# Variants of a minibinder against a phage tail assembly protein

The target is a phage tail assembly protein from *Ancylobacter*; the sequence shown may be one domain of it.

Target sequence: MTTITFSRSTTAFGEEVQEVELREPTGAEIRRIGLPFMSLPSGAIDFDMDRVAQYAVLLAKPALTPMAVDKLGGGDLIRLAVGLAPFFGDSTIPPTS

Starting binder sequence: SEEELEEKIEELKEVIEIYAEPIKEENEDEGISDEEIKKKVKKMLKEQPGLSEDLIDKALKLS

The two are predicted to dock like this:
């Protein structure tokens, strides 16, 4: 569980939301959505913001909607992306299967 | 209001679609029924604060 606090609230289902908890995605959910980031040759991390938004909707408590995520500013969207990273920890670990 | 209720239903239908896709993929070869998918999605939605069961049922019926 990871808690993300936004710099300002968004709105989902007519209610203001400024803080969510993100649960860990299951393997099936990861297979469907894919990794939300990639390592660049420079060593920098590039986030796939479409995938970040999908994970945010899927994993957040209280629930977020796609529109709620779209209303977030860039800083808050990055907070979501960074909050997801621990769930994907060390990407050099071989997959179990 | 009725307009606010319809808006919430439409928002929830979008969330339902996102919740359902991994379930569909996980069980594709087994031929999971739409009813079973909706059951699993309903369980997930009931864990969310602020979503009444009536709203969830309405959105699932229309999904």
């Amino acid at each position: 569980m990871t808690t993300i606090t936004f710099s300002r609230s968004t709105t989902a289902f007519g209610e203001e939301v400024q803080e969510v908890e993100l649960r860990e995605p299951t393997g099936a959910e990861i297979r469907r959505i894919g990794l939300p980031f990639m390592s660049l040759p420079s060593g920098a991390i590039d986030f796939d913001m479409d995938r970040v938004a999908q994970y945010a909707v899927l994993l957040a408590k209280p629930a977020l909607t796609p529109m709620a995520v779209d209303k977030l500013g860039g800083g808050d969207l990055i907070r979501l992306a960074v909050g997801l990273a621990p769930f994907f920890g060390d990407s050099t670990i071989p997959p179990t299967s | 209001s009725e307009e606010e209720l319809e808006e919430k239903i439409e928002e929830l239908k979008e969330v339902i679609e996102i919740y359902a896709e991994p379930i569909k993929e996980e069980n594709e070869d087994e031929g999971i029924s739409d009813e079973e998918i909706k059951k699993k999605v309903k369980k997930m939605l009931k864990e969310q604060p602020g979503l009444s069961e009536d709203l969830i049922d309405k959105a699932l019926k229309l999904s």

Every structure and every binding outcome below is computed; none of these binders has been made or tested in a laboratory.

## Pro22Lys with Leu51His

What does combining Pro22Lys and Leu51His do to binding?

Result: It is predicted to weaken binding severely, so the starting design remains the current lead. In that design, binder Pro22 in helix 1 rests against target Glu29 and Arg32, while Leu51, in a loop, touches target Phe13. Neither new side chain has a dependable modelled position, so its contacts cannot be read. One plausible reason is that His51 is a more polar partner for Phe13 than leucine.

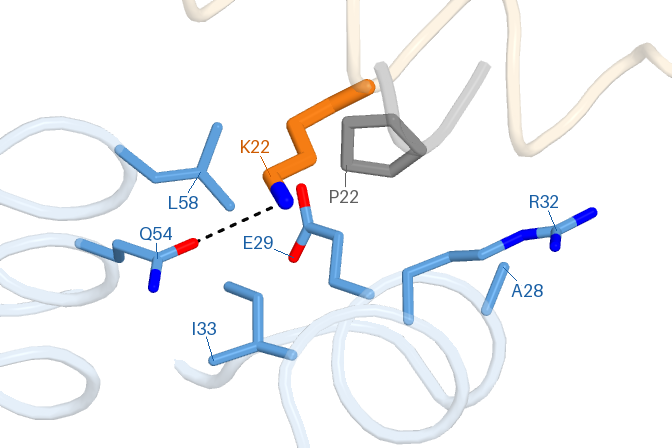
Close-up of Pro22Lys, with the old side chain gray, the new one orange, and target residues Ala28, Glu29, Arg32, Ile33, Gln54 and Leu58 blue. In every panel, a dashed line is a polar contact in that particular model; the discussion ignores those that don't recur across predictions.

## Lys8Gln with Glu21Val

If we make Lys8Gln and Glu21Val in the current lead, do we lose affinity?

Result: Yes, predicted affinity falls plainly, and the lead is unchanged. Both positions are in helix 1. Gln8 keeps the lysine's contact with target Phe13. Val21 still touches target Arg32 but gives up the salt bridge that Glu21 made there, and the binder's Ile18 loses target Leu58. The missing charge pairing probably contributes, though the two replacements were not separated.

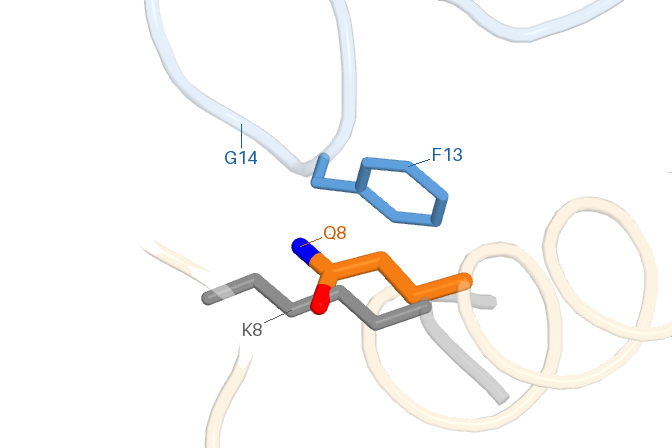
Close-up of Lys8Gln, with target residues Phe13 and Gly14.

## Tyr19Phe with Pro49Tyr

For binding to the target, is the Tyr19Phe and Pro49Tyr variant an upgrade or a downgrade?

Result: A downgrade, and a large one by prediction; the starting design still leads. In helix 1, Phe19 keeps Tyr19's contact with target Leu58. In the loop, Pro49 leaves target Lys61 and Pro62, and Tyr49 instead meets Phe13 and Ala63 and hydrogen-bonds to the backbone of Val57. The binder's Gln48 shifts too, exchanging its contacts at Lys61 and Ala63 for hydrogen bonds to Arg23 and the backbone of Leu58. The bulkier Tyr49 may disturb the loop, since new contacts do not make up for the change.

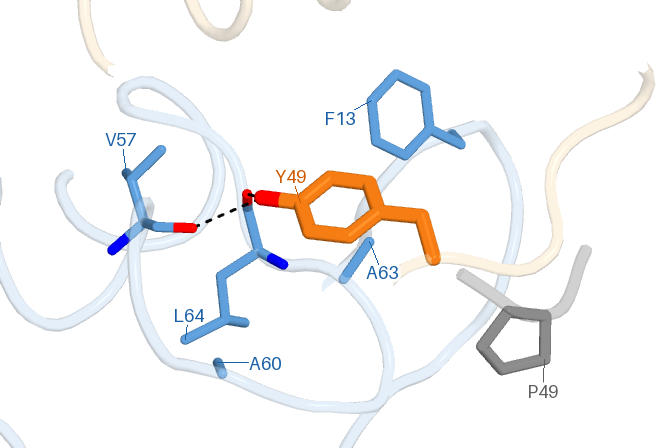
Close-up of Pro49Tyr, the old binder laid onto the new pose, with target residues Phe13, Val57, Ala60, Ala63 and Leu64.

## Lys8Tyr with Leu51Tyr

Describe the binding consequence of the Lys8Tyr and Leu51Tyr variant.

Result: Decline. The predicted loss against the current lead is large, and the lead stands. Tyr8 in helix 1 still contacts target Phe13, but Tyr51 in the loop holds no lasting contact, whereas Leu51 touched Phe13. Nearby, the binder's Val15 gains Phe13, and Ile18 trades Leu58 for Pro66. Losing the leucine's nonpolar contact is a likely part of the cost, but the pair leaves the blame shared.

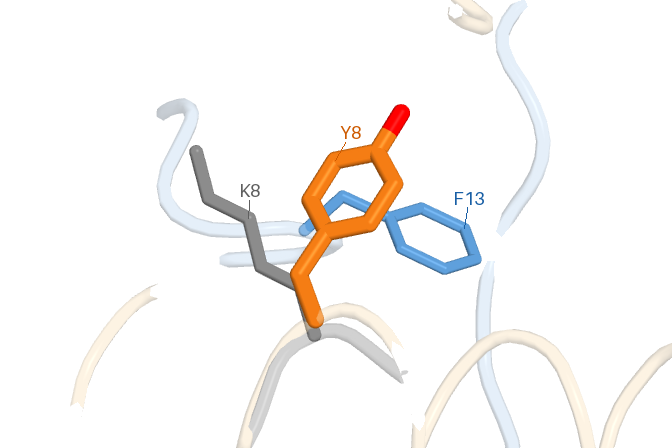
Close-up of Lys8Tyr, with target residue Phe13.

## Ile18Met with Glu47Ile

If Ile18Met and Glu47Ile were adopted together, would they be worth keeping for binding purposes?

Result: No, binding is predicted to decline sharply with them, so they are dropped. Ile18 in helix 1 sits against target Val57 and Leu58; Met18 keeps Val57 but swaps Leu58 for Gln54. Position 47, in helix 2, only grazes target Lys61 before and after. Replacing a nonpolar neighbor with a polar one may hurt at position 18, though Glu47Ile also removes a negative charge near a lysine.

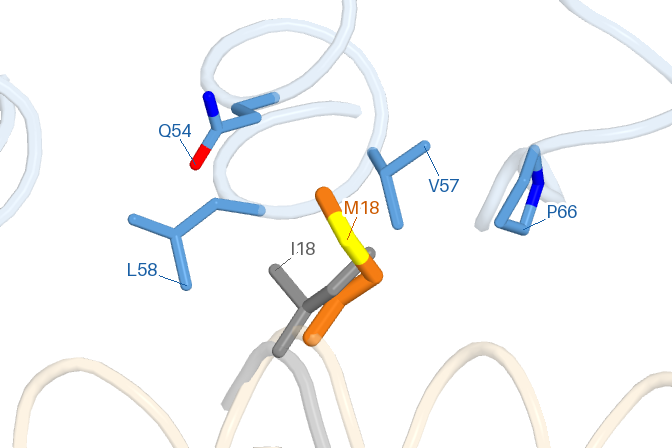
Close-up of Ile18Met, with target residues Gln54, Val57, Leu58 and Pro66.

## Glu21Lys with Gln48Asp

What is the effect on binding of Glu21Lys together with Gln48Asp?

Result: The pair is predicted to weaken binding greatly, leaving the lead as it was. In helix 1, Glu21 forms a salt bridge with target Arg32; Lys21 puts a second positive charge beside it, which should repel. In the loop, Asp48 keeps a hydrogen bond to the backbone of Ala63 but loses the one to Ala60. The binder's Pro49 also comes away from Lys61 and Pro62, while its Glu47 gains a salt bridge with Lys61.

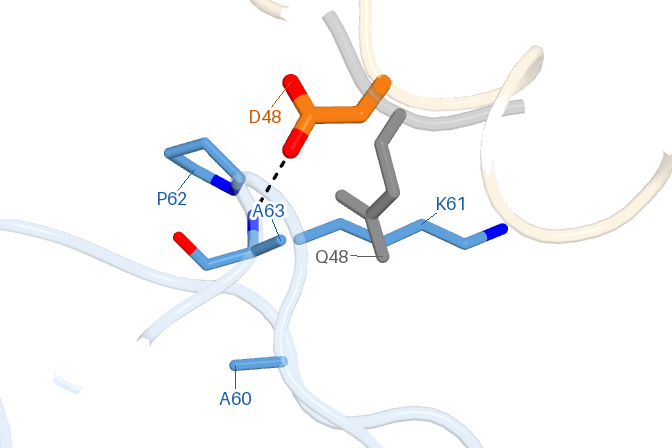
Close-up of Gln48Asp, with target residues Ala60, Lys61, Pro62 and Ala63.

## Leu12Gln with Tyr19Trp

If we make Leu12Gln and Tyr19Trp, does the current lead lose affinity?

Result: Yes, a large loss is predicted, and neither replacement is kept. Both residues belong to helix 1: Leu12 touches target Phe13, and Tyr19 touches target Leu58. The variant's side chains are not placed reliably, so the new contacts remain unknown. Putting polar glutamine where leucine met an aromatic ring is a reasonable suspect, but Trp19 may share the fault.

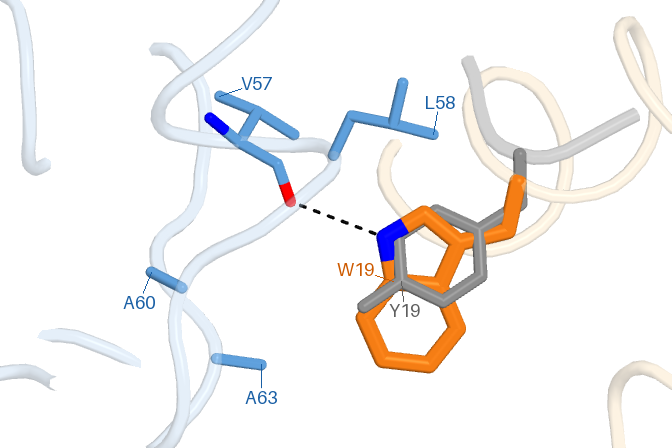
Close-up of Tyr19Trp, with target residues Val57, Leu58, Ala60 and Ala63.

## Ile18Val with Pro49Phe

Is the Ile18Val and Pro49Phe variant an upgrade or a downgrade for binding to the target?

Result: A downgrade, again predicted to be large, so the starting design leads on. Ile18 contacts target Val57 and Leu58 from helix 1, and Pro49 contacts target Lys61 and Pro62 from the loop. The model gives no trustworthy placement for either new residue. Valine is smaller than isoleucine and phenylalanine is larger than proline, so a poorer fit at either site is possible.

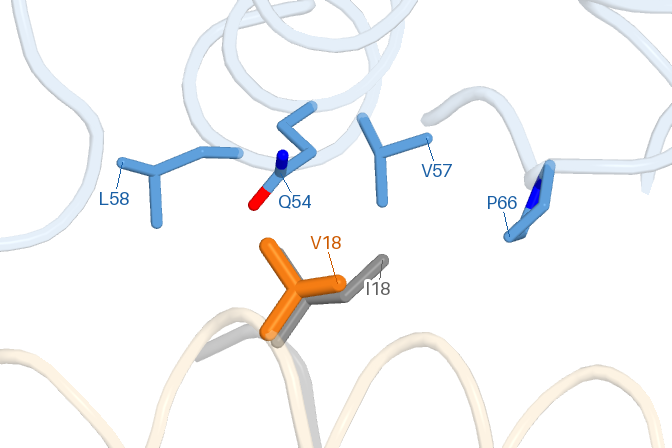
Close-up of Ile18Val, with target residues Gln54, Val57, Leu58 and Pro66.

## Gln48Asn with Leu51Met

What is the binding consequence of the Gln48Asn and Leu51Met variant?

Result: Decline. It is predicted to be much weaker than the current lead, which is retained. In the loop, Asn48 keeps Gln48's hydrogen bond to the backbone of target Ala63 but not the one to Ala60, and it no longer reaches Lys61. Met51 still touches Phe13. The binder's Pro49 loses Lys61 and Pro62, although Glu47 gains a salt bridge with Lys61. Asparagine's shorter side chain may explain the reduced reach.

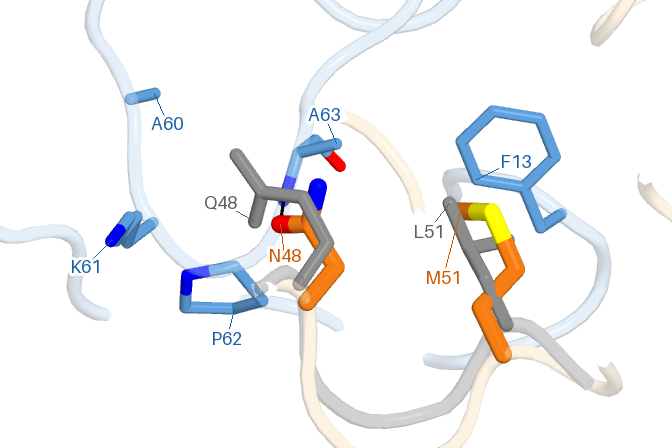
Close-up of Gln48Asn and Leu51Met, with target residues Phe13, Ala60, Lys61, Pro62 and Ala63.

## Leu12Gly with Glu14Ser

Would Leu12Gly and Glu14Ser, if adopted, be worth keeping for binding purposes?

Result: No, predicted binding drops heavily, and the lead does not change. Both sites are in helix 1, where Leu12 meets target Phe13 and Glu14 lies against target Pro66. The new arrangement is too uncertain to interpret. Glycine has no side chain to offer Phe13 and tends to loosen helices, so it is a probable contributor; the part played by Ser14 is unresolved.

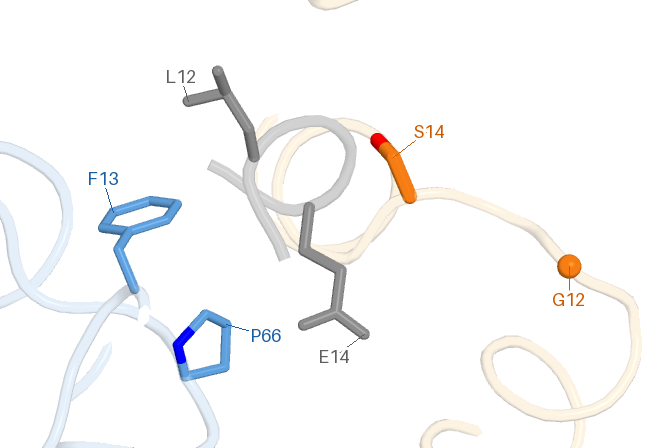
Close-up of Glu14Ser and Leu12Gly, the variant laid onto the earlier design's pose, with target residues Phe13 and Pro66.

## Tyr19Phe with Pro22Val

What do Tyr19Phe and Pro22Val do to binding when made together?

Result: They are predicted to weaken it strongly, so the starting design stays in front. Within helix 1, Phe19 keeps target Leu58 and adds Val57, and Val22 keeps both of proline's neighbors, Glu29 and Arg32. Elsewhere on the binder, Ile18 exchanges Leu58 for Pro66, and Glu21 loses its close contact with Arg32. The direct contacts alone do not explain so large a drop.

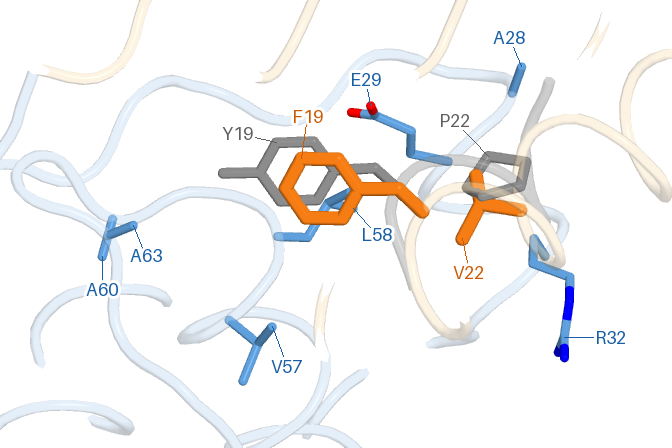
Close-up of Pro22Val and Tyr19Phe, with target residues Ala28, Glu29, Arg32, Val57, Leu58, Ala60 and Ala63.

## Ile18Pro with Gln48Ile

If we make Ile18Pro and Gln48Ile, do we lose affinity?

Result: Yes, a plain loss is predicted relative to the current lead, which is kept. Pro18 only skims target Val57 and Leu58, which Ile18 held firmly. In the loop, Ile48 touches Phe13 and Ala63 but cannot replace glutamine's side-chain hydrogen bonds to the backbone of Ala60 and Ala63. Proline also fits poorly inside a helix, a likely handicap at position 18.

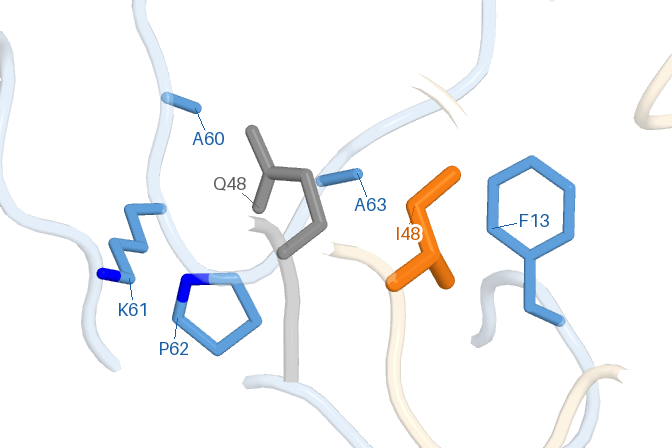
Close-up of Gln48Ile, with target residues Phe13, Ala60, Lys61, Pro62 and Ala63.

## Lys8Phe with Glu26Asp

For binding, is the Lys8Phe and Glu26Asp variant an upgrade or a downgrade?

Result: A downgrade, predicted to be plain rather than drastic; the lead holds. Both replacements are in helix 1. Phe8 still contacts target Phe13, and Asp26 keeps Ala28 while gaining a salt bridge with target Arg31. Meanwhile, the binder's Glu11 loses its hydrogen bond to the backbone of Phe13, and Ile18 moves from Leu58 to Pro66. These losses may outweigh the added charge pair, but the contacts do not settle it.

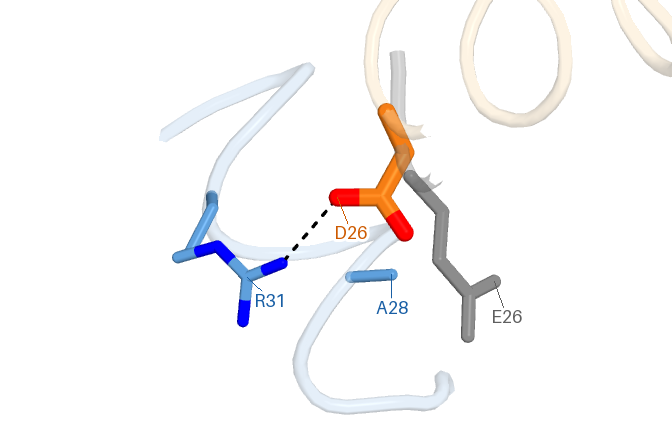
Close-up of Glu26Asp, with target residues Ala28 and Arg31.

## Glu35Ala with Gly50Asn

Describe the binding consequence of the Glu35Ala and Gly50Asn variant.

Result: Improvement. The predicted gain is plain, and this variant becomes the current lead. Position 35, in helix 2, has no lasting target contact before or after. Gly50, in the loop, had none either, but Asn50 reaches target Pro62 and Ala63 and hydrogen-bonds to the backbone of Ala63. Glu11 gives up its hydrogen bond to the backbone of Phe13. The polar side chain at position 50 is a plausible source of the gain, although Glu35Ala was not tried apart from it.

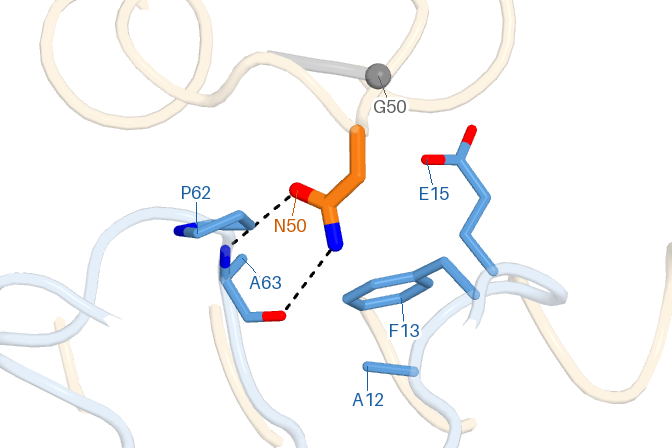
Close-up of Gly50Asn, with target residues Ala12, Phe13, Glu15, Pro62 and Ala63.

## Glu47Ala with Leu51Glu

Would adding Glu47Ala and Leu51Glu to the new lead be worth keeping for binding purposes?

Result: No, binding is predicted to fall far below that lead, so both are discarded. Glu47 in helix 2 forms a salt bridge with target Lys61 in the current lead; Ala47 makes no lasting contact. Glu51 in the loop still touches Phe13, but brings a charge to a nonpolar aromatic ring. The binder's Lys8 also loses Phe13, and Gln48 loses its hydrogen bond to the backbone of Ala60. Either replacement could be costly.

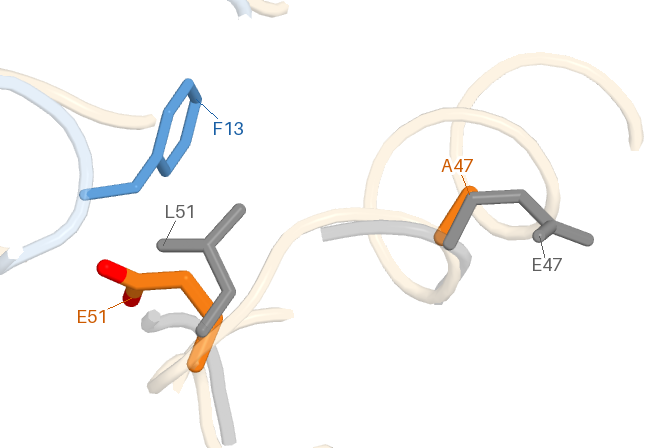
Close-up of Leu51Glu and Glu47Ala, the old binder laid onto the new pose, with target residue Phe13.

## Lys8Asn with Glu28Lys

What do Lys8Asn and Glu28Lys do to binding in the current lead?

Result: They are predicted to strengthen it plainly, and the variant takes over as the lead. In helix 1, Asn8 retains the contact with target Phe13. Position 28, in the same helix, has no lasting target contact with either residue. The binder's Glu25 loses its salt bridge with Arg32 but stays beside it. Nothing in the contacts accounts for the gain, and the two replacements cannot be credited separately.

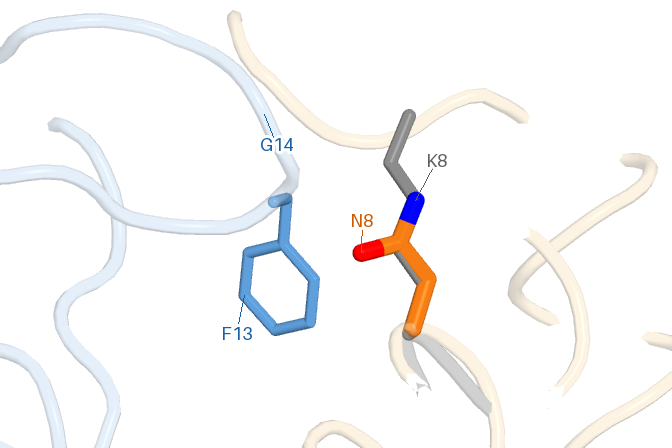
Close-up of Lys8Asn, with target residues Phe13 and Gly14.

## The final design

The best design overall is this last variant, which carries Lys8Asn, Glu28Lys, Glu35Ala and Gly50Asn relative to the start.

Final binder sequence: SEEELEENIEELKEVIEIYAEPIKEENKDEGISDAEIKKKVKKMLKEQPNLSEDLIDKALKLS

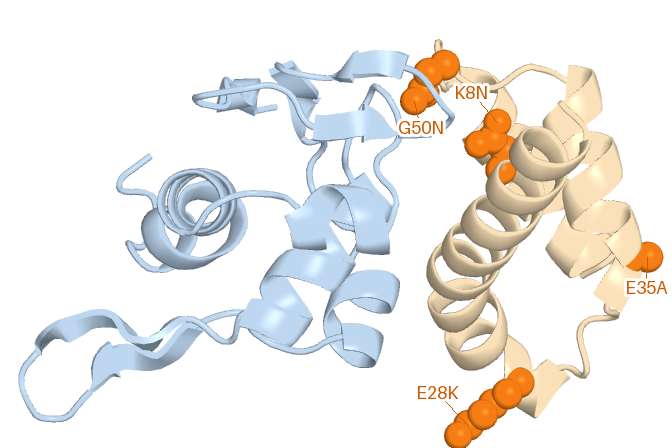
The whole final complex, target pale blue and binder pale orange, with the side chains that differ from the start shown as orange spheres.

## What this target wants from a binder

The predictions favor a helix 1 that presents nonpolar side chains to the target. Leu12 against Phe13 and Ile18 against Val57 and Leu58 are the best choices seen: glutamine and glycine at 12, and methionine, valine and proline at 18, all appear in weaker variants. Tyr19 and Pro22 are also best left alone, even though some substitutes keep their contacts. Val15, facing Val57 and Thr65, was never varied.

Near Arg32, the predictions favor an acid at position 21; lysine and valine there both accompany losses. Glu25 looks less dependent on its salt bridge, which is absent from the final design.

In the loop, Gln48 suits the exposed backbone of Ala60 and Ala63, Pro49 suits Lys61 and Pro62, and Leu51 suits Phe13. Every substitute tried at these three positions comes with a loss. Asn50 adds polar contact near Ala63 and is worth retaining, with the caution that it arrived alongside Glu35Ala. Asn8 carries the same caution, having arrived with Glu28Lys; glutamine, tyrosine and phenylalanine at 8 occur only in weaker pairs.

What to avoid, then, is positive charge at position 21, polar or charged replacements for the leucines facing Phe13, and bulky aromatics at position 49. Because all the replacements came in pairs, these are leanings rather than proven rules, and keeping a contact does not by itself preserve predicted binding.